A surface crowded with charges of both signs is a difficult one to bind, because each charged group that is covered gives up water and needs a polar partner in return. The site considered here, on a thioesterase from Pseudomonas, posed this problem: arginines, aspartates and glutamates lay close together across helix, strand and loop, with little hydrophobic surface among them. The binder was an antibody Fv.

Target sequence: MSNKVERPSRDEFRRFNRMPTRWGDHDSYGHVNNVVYYSYCESAITAFLVEQGTLDIASSPVIGLIVNSSCTYFAPICFPDQVTVGMRISHLGNSSARYELALFRNDEHEAAAAAHIVYVYVDRASNTSLPIPQTVRTALASITD

Starting design: VH: QVQLQESGPGLVKPSETLSLTCTVSGFPVSKNFWHWVRQAPGKGLEWLGVINPSEITTYNTPFTSRLTISVDTSKNQFSLKLSSVTAADTAVYYCARTGKRYFDHWGQGTLVTVSS VL: EIVLTQSPDFQSVTPKEKVTITCRASQSIDKYLHWYQQKPDQSPKLLIKHASTLQSGIPSRFSGSGSGTDFTLTINSLEAEDAATYYCQQYKTLRFTFGQGTKLEIK

Nothing was measured in a laboratory: all structures were predicted, and each effect was judged from a computed assessment of the interface. Antibody residues are marked HC (heavy chain) or LC (light chain), and unmarked residues belong to the target. Numbering runs sequentially along each chain and follows no antibody scheme.

In the starting model, the first two HC loops lay against the stretch from Arg10 to Arg18, CDR-H3 reached Arg7, Ser9 and Asp11, and the LC met the loop from Asp107 to Glu110. Each variant was made from, and compared with, the working design, meaning the best design up to that point.

## Variant 1: HC threonine 57 to aspartate

HC Thr57, in CDR-H2, only grazed Arg18. With aspartate in its place, the variant ranked far lower than the starting design and was set aside. The model could not place the antibody reliably, so no new contacts could be assigned. A carboxylate near an arginine might have seemed favorable, and the marginal contact of the threonine did not explain so large a drop.

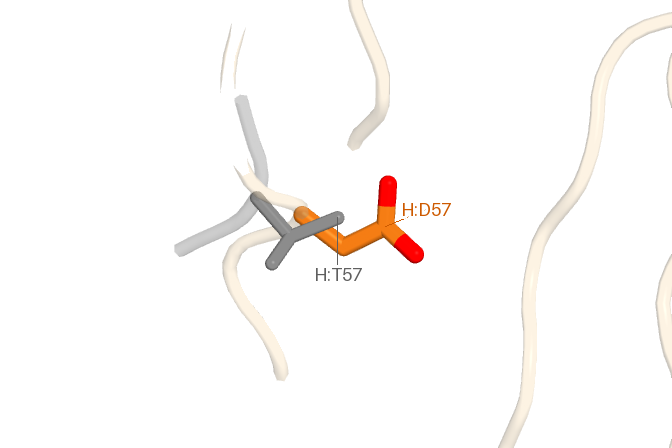
HC threonine 57 to aspartate, with the old side chain in gray and the new in orange; target residues, blue in the close-ups, were too distant to be drawn here. Throughout, dashed lines are the polar contacts of just the one model drawn; a bond that most other predictions lack is treated as absent in the text.

## Variant 2: HC serine 54 to tyrosine

In the same loop, HC Ser54 rested against Phe16 and hydrogen-bonded to its backbone. The tyrosine variant ranked far lower, and serine was retained. No trustworthy arrangement of the complex emerged. A rigid aromatic ring may have been too bulky for a position so close to the target strand, and its distant hydroxyl would have been poorly placed to replace that of serine.

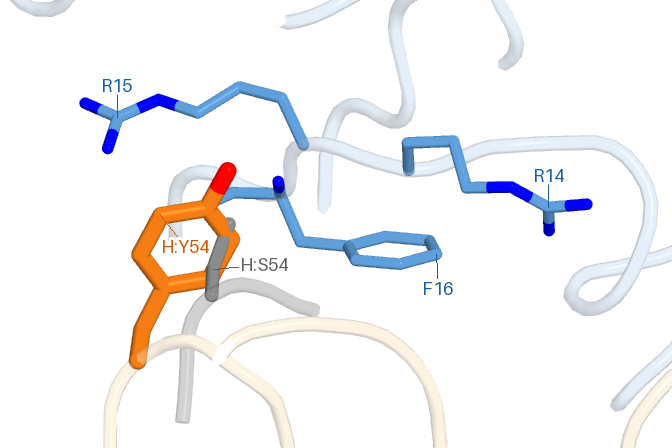
HC serine 54 to tyrosine, beside target Arg14, Arg15 and Phe16.

## Variant 3: HC isoleucine 56 to glutamate

HC Ile56, also in CDR-H2, laid its hydrophobic side chain against Phe16 and Arg18. Mutation to glutamate gave a variant that ranked higher and became the working design.

HC Glu56 made only glancing contact with the same residues. Elsewhere, the model lost the hydrogen bonds from the HC Lys100 backbone to Asp11 and from HC Arg101 to Ser9, along with the salt bridge between LC Arg95 and Asp107. These contacts did not account for the gain, although a negative charge near Arg18 plausibly suited this basic strand.

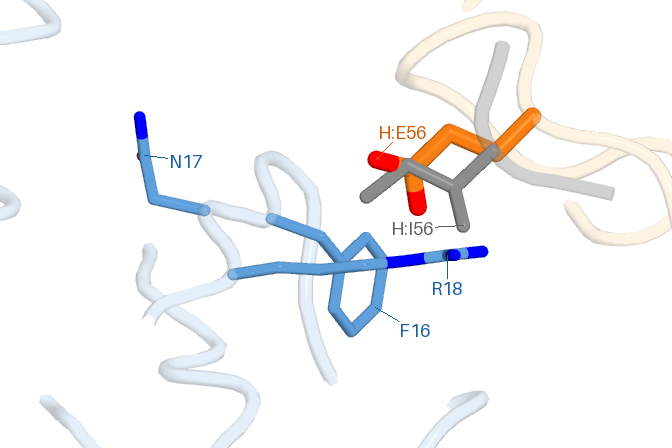
HC isoleucine 56 to glutamate, with target Phe16, Asn17 and Arg18.

## Variant 4: LC threonine 93 to asparagine

LC Thr93, in CDR-L3, sat against Asp107. Exchanging it for asparagine left the ranking essentially unchanged, and the mutation was not kept. The asparagine leaned on Asp107 too, suggesting that either small polar side chain could supply this contact.

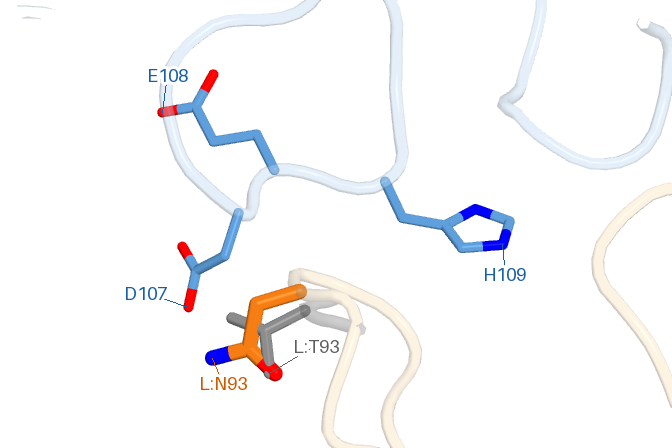
LC threonine 93 to asparagine, near target Asp107, Glu108 and His109.

## Variant 5: HC arginine 101 to tyrosine

In the working design, HC Arg101 of CDR-H3 formed a salt bridge with Glu6, hydrogen-bonded to the Arg7 backbone and lay against Ser9, while its own backbone bonded to Asp11. Tyrosine here ranked lower and was not adopted.

The new residue kept the backbone bond to Asp11 and both touched and hydrogen-bonded to Ser9, but the links to Glu6 and Arg7 were gone. The HC Lys100 bond to Asp11 and the LC Arg95 salt bridge to Asp107 returned, whereas a backbone bond between LC Lys92 and His109 disappeared. The ring may have retained the bulk of arginine without its compensating charge pairing, disturbing the nearby LC contact.

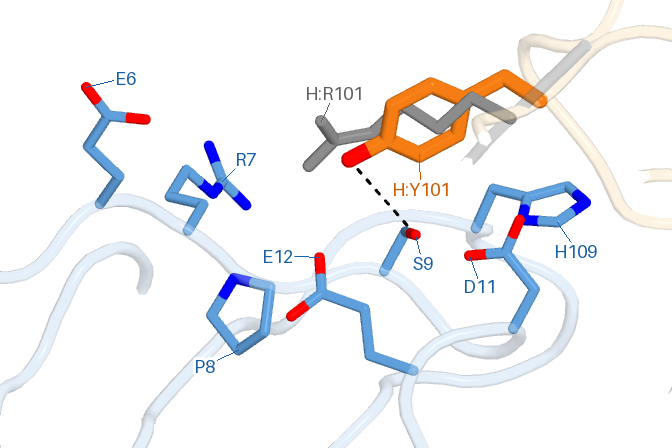
HC arginine 101 to tyrosine, among target residues including Glu6, Arg7, Ser9, Asp11 and His109.

## Variant 6: HC lysine 31 to isoleucine

HC Lys31, in CDR-H1, lay along Arg14 and bonded to it through its own backbone, while its side chain hydrogen-bonded to the backbone of Thr144 near the target's C terminus. The mutation lowered the ranking, so lysine stayed. Isoleucine preserved the packing against Arg14 but neither hydrogen bond, and a restored salt bridge from LC Arg95 to Asp107 did not make up the difference. The position probably needed the reach and polar tip that a short, branched hydrocarbon lacks.

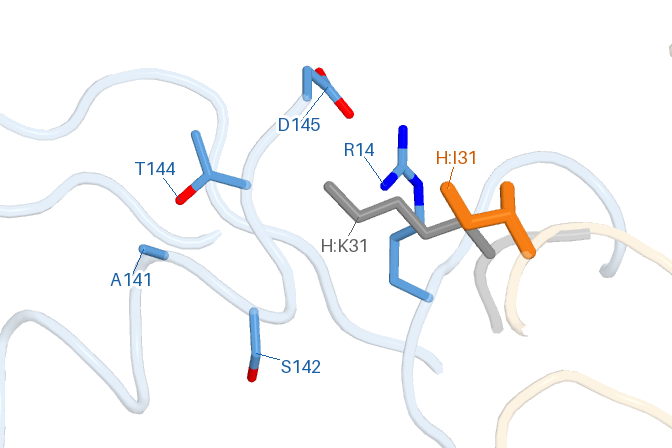
HC lysine 31 to isoleucine, with target Arg14, Ala141, Ser142, Thr144 and Asp145.

## Variant 7: HC threonine 98 to asparagine

HC Thr98, in CDR-H3, was only just in contact with Asp11. The asparagine variant ranked about level with the working design, which was left as it was. Asparagine remained at the fringe of Asp11, and the HC Lys100 backbone regained its bond to that residue. The exchange of one small polar group for another apparently altered too little to matter.

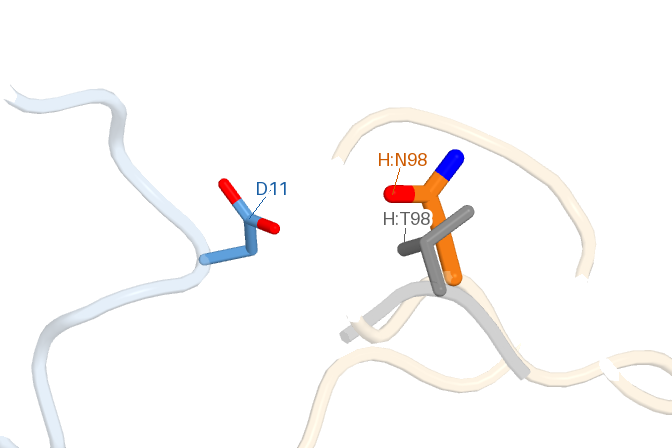
HC threonine 98 to asparagine, next to target Asp11.

## Variant 8: HC phenylalanine 33 to valine

The ring of HC Phe33, in CDR-H1, was seated against Arg10, Asp11 and Phe16. With valine, the design ranked far lower, and the mutation was discarded. Of those partners, valine reached only Asp11, and a new contact between HC Arg101 and His109 did not compensate. The phenylalanine probably spanned the helix and the strand, covering some of the site's scarce nonpolar surface in a way that the smaller side chain could not.

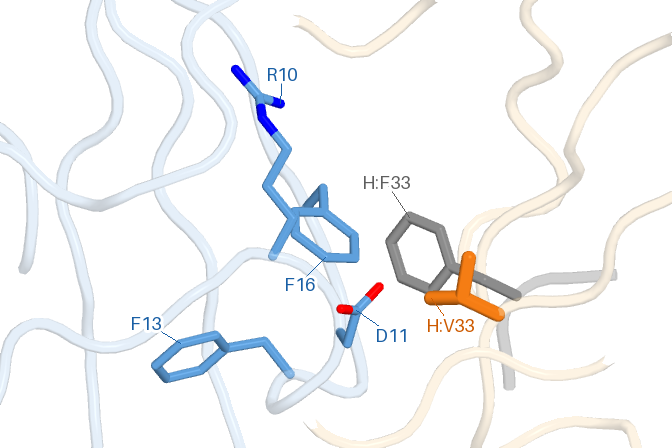
HC phenylalanine 33 to valine, with target Arg10, Asp11, Phe13 and Phe16.

## Variant 9: HC proline 53 to tyrosine

HC Pro53, in CDR-H2, nestled against Arg14. Its replacement by tyrosine ranked far lower and was not carried forward. The predicted complex was too uncertain for contacts to be read. Proline restricts the backbone and occupies little room, so a change in loop shape, crowding by the larger ring, or both could have been responsible.

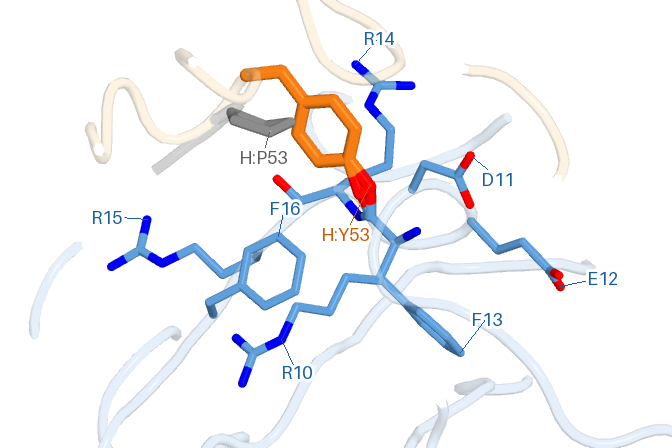
HC proline 53 to tyrosine, alongside the target segment from Arg10 to Phe16.

## Variant 10: HC serine 54 to glutamine

HC Ser54 still touched Phe16 and bonded to its backbone. Glutamine at this position ranked higher, and it joined HC Glu56 in the working design.

The glutamine kept both interactions with Phe16 and extended its packing to Arg15. Across the interface, LC Tyr32 gained a hydrogen bond to Arg7 and LC Tyr91 came against Glu110. Unlike tyrosine, a slender, flexible polar side chain could probably follow the strand while still satisfying its backbone. The added LC contacts may also have contributed.

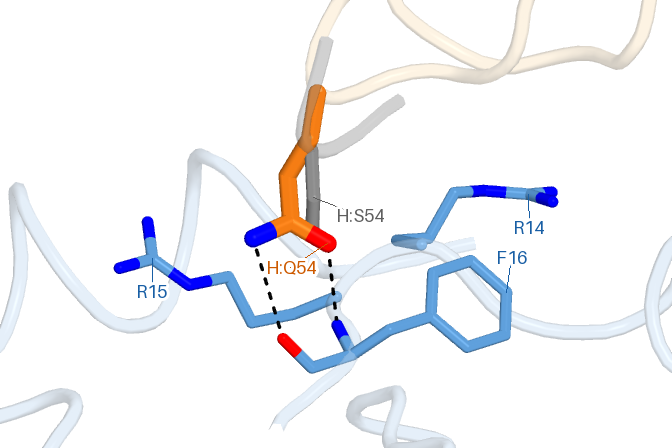
HC serine 54 to glutamine, beside target Arg14, Arg15 and Phe16.

## Variant 11: LC threonine 93 to asparagine

This mutation recurred, now in a design containing HC Gln54, where LC Thr93 still lay against Asp107. The ranking hardly moved, and threonine remained. Asparagine again reproduced the Asp107 contact, so tolerance at this position appeared unaffected by the change in CDR-H2.

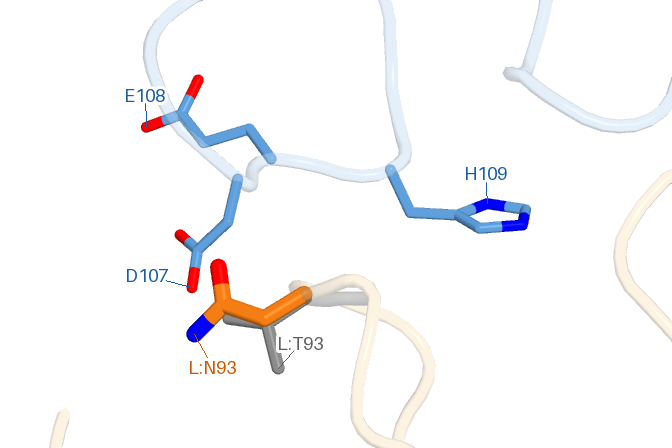
LC threonine 93 to asparagine, with target Asp107, Glu108 and His109.

## Variant 12: HC arginine 101 to glycine

By this stage, HC Arg101 formed salt bridges with Glu6, Glu12 and Glu110 and pressed against Glu6, Ser9 and Glu110. It also hydrogen-bonded to the Arg7 backbone and, through its own backbone, to Asp11. Removing the side chain gave a variant that ranked higher and took over as the working design.

Glycine kept only the backbone bond to Asp11. However, neighboring HC Lys100 gained a backbone bond to Asp11 and a salt bridge with Glu12, and HC Lys31 gained a hydrogen bond to the Ala141 backbone. Given the lower rank of tyrosine, a reasonable inference was that less bulk or greater backbone freedom let CDR-H3 settle more favorably. The many contacts of the arginine had been a poor guide to its value.

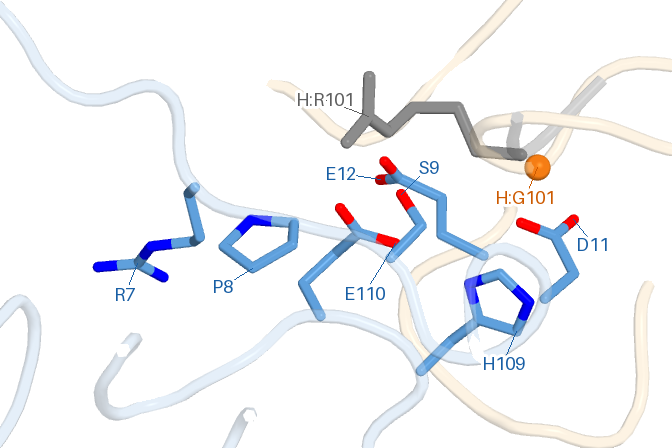
HC arginine 101 to glycine, among target residues including Arg7, Ser9, Asp11, Glu12 and Glu110.

## Variant 13: LC threonine 93 to serine

LC Thr93 now merely brushed Asp107, Glu108 and His109. Serine ranked about the same and was not taken up. It stayed in light contact with Asp107 and His109, and the salt bridge from LC Arg95 to Asp107 reappeared. Together with the asparagine variants, this suggested that the threonine methyl group contributed little.

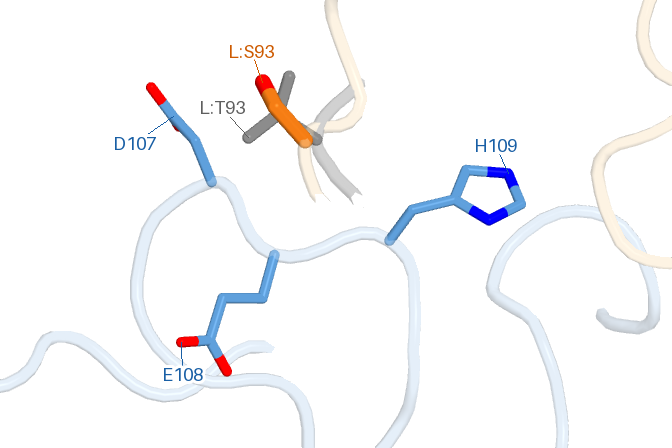
LC threonine 93 to serine, near target Asp107, Glu108 and His109.

## Variant 14: HC glutamine 54 to aspartate

HC Gln54 lay across Arg15 and Phe16 and hydrogen-bonded to the Phe16 backbone. The aspartate variant ranked neither clearly higher nor lower, so glutamine was kept. Aspartate preserved that bond and the Arg15 contact, and added a salt bridge to Arg15, but no longer packed against Phe16. HC Asn32 also gained a hydrogen bond to Arg14. The new polar interactions may have roughly balanced the lost packing.

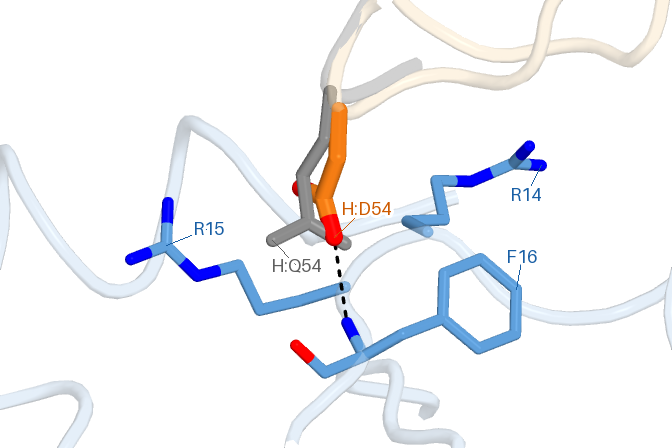
HC glutamine 54 to aspartate, with target Arg14, Arg15 and Phe16.

## Variant 15: HC lysine 100 to histidine

HC Lys100, in CDR-H3, paired its charge with Glu6 and Glu12, rested on Glu12 and bonded through its backbone to Asp11. Histidine made no appreciable difference to the ranking, and lysine was retained. The salt bridges vanished, while the backbone bond and the packing against Glu12 persisted. Those surviving contacts probably mattered more than the charge pairs, which often yield little where water competes for them.

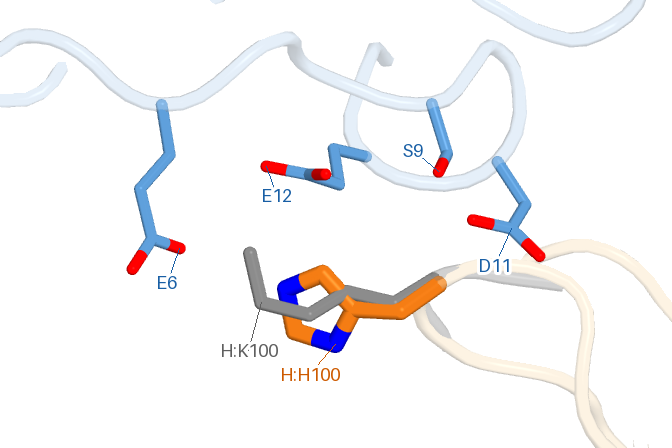
HC lysine 100 to histidine, with target Glu6, Ser9, Asp11 and Glu12.

## The final design and the preferences of the site

The best design overall was variant 12, which combined HC isoleucine 56 to glutamate, HC serine 54 to glutamine and HC arginine 101 to glycine. It ranked far higher than the starting design, and its interface was predicted with confidence. In this model, HC Glu56 formed a salt bridge with Arg18 and HC Thr98 hydrogen-bonded to Asp11.

Final design: VH: QVQLQESGPGLVKPSETLSLTCTVSGFPVSKNFWHWVRQAPGKGLEWLGVINPQEETTYNTPFTSRLTISVDTSKNQFSLKLSSVTAADTAVYYCARTGKGYFDHWGQGTLVTVSS VL: EIVLTQSPDFQSVTPKEKVTITCRASQSIDKYLHWYQQKPDQSPKLLIKHASTLQSGIPSRFSGSGSGTDFTLTINSLEAEDAATYYCQQYKTLRFTFGQGTKLEIK

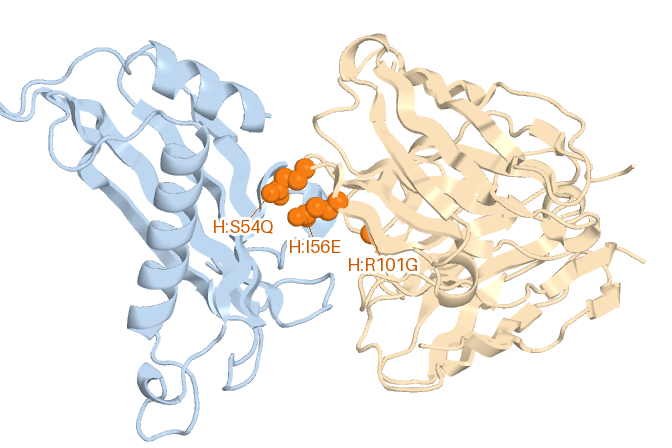
The whole final complex, with the target in pale blue, the antibody in pale orange and the side chains that differ from the start as orange spheres.

The predictions favored an aromatic anchor surrounded by polar contacts, many of them involving backbone atoms. HC Phe33 supplied the anchor across Arg10, Asp11 and Phe16, with compact HC Pro53 against Arg14 and the long side chain of HC Lys31 reaching the backbone of Ala141 and Thr144. Along the basic strand, the preference was for glutamate at HC 56 and for glutamine or aspartate at HC 54, either of which engaged Arg15 while bonding to the Phe16 backbone. In CDR-H3, backbone bonds to Asp11 with glycine at HC 101 were favored, and HC 100 accepted histidine as readily as lysine.

On the LC side, the backbones of LC Lys92 and LC Leu94 bonded to His109 and Asp107, while LC Tyr32, LC Tyr91 and LC Phe96 lay against Glu110 or His109, although none of these positions was varied. LC 93 and HC 98 tolerated the small polar alternatives tried. The predictions disfavored tyrosine at HC 53, 54 or 101, a smaller aliphatic residue in place of the ring at HC 33, a branched hydrophobic residue at HC 31, and aspartate at HC 57.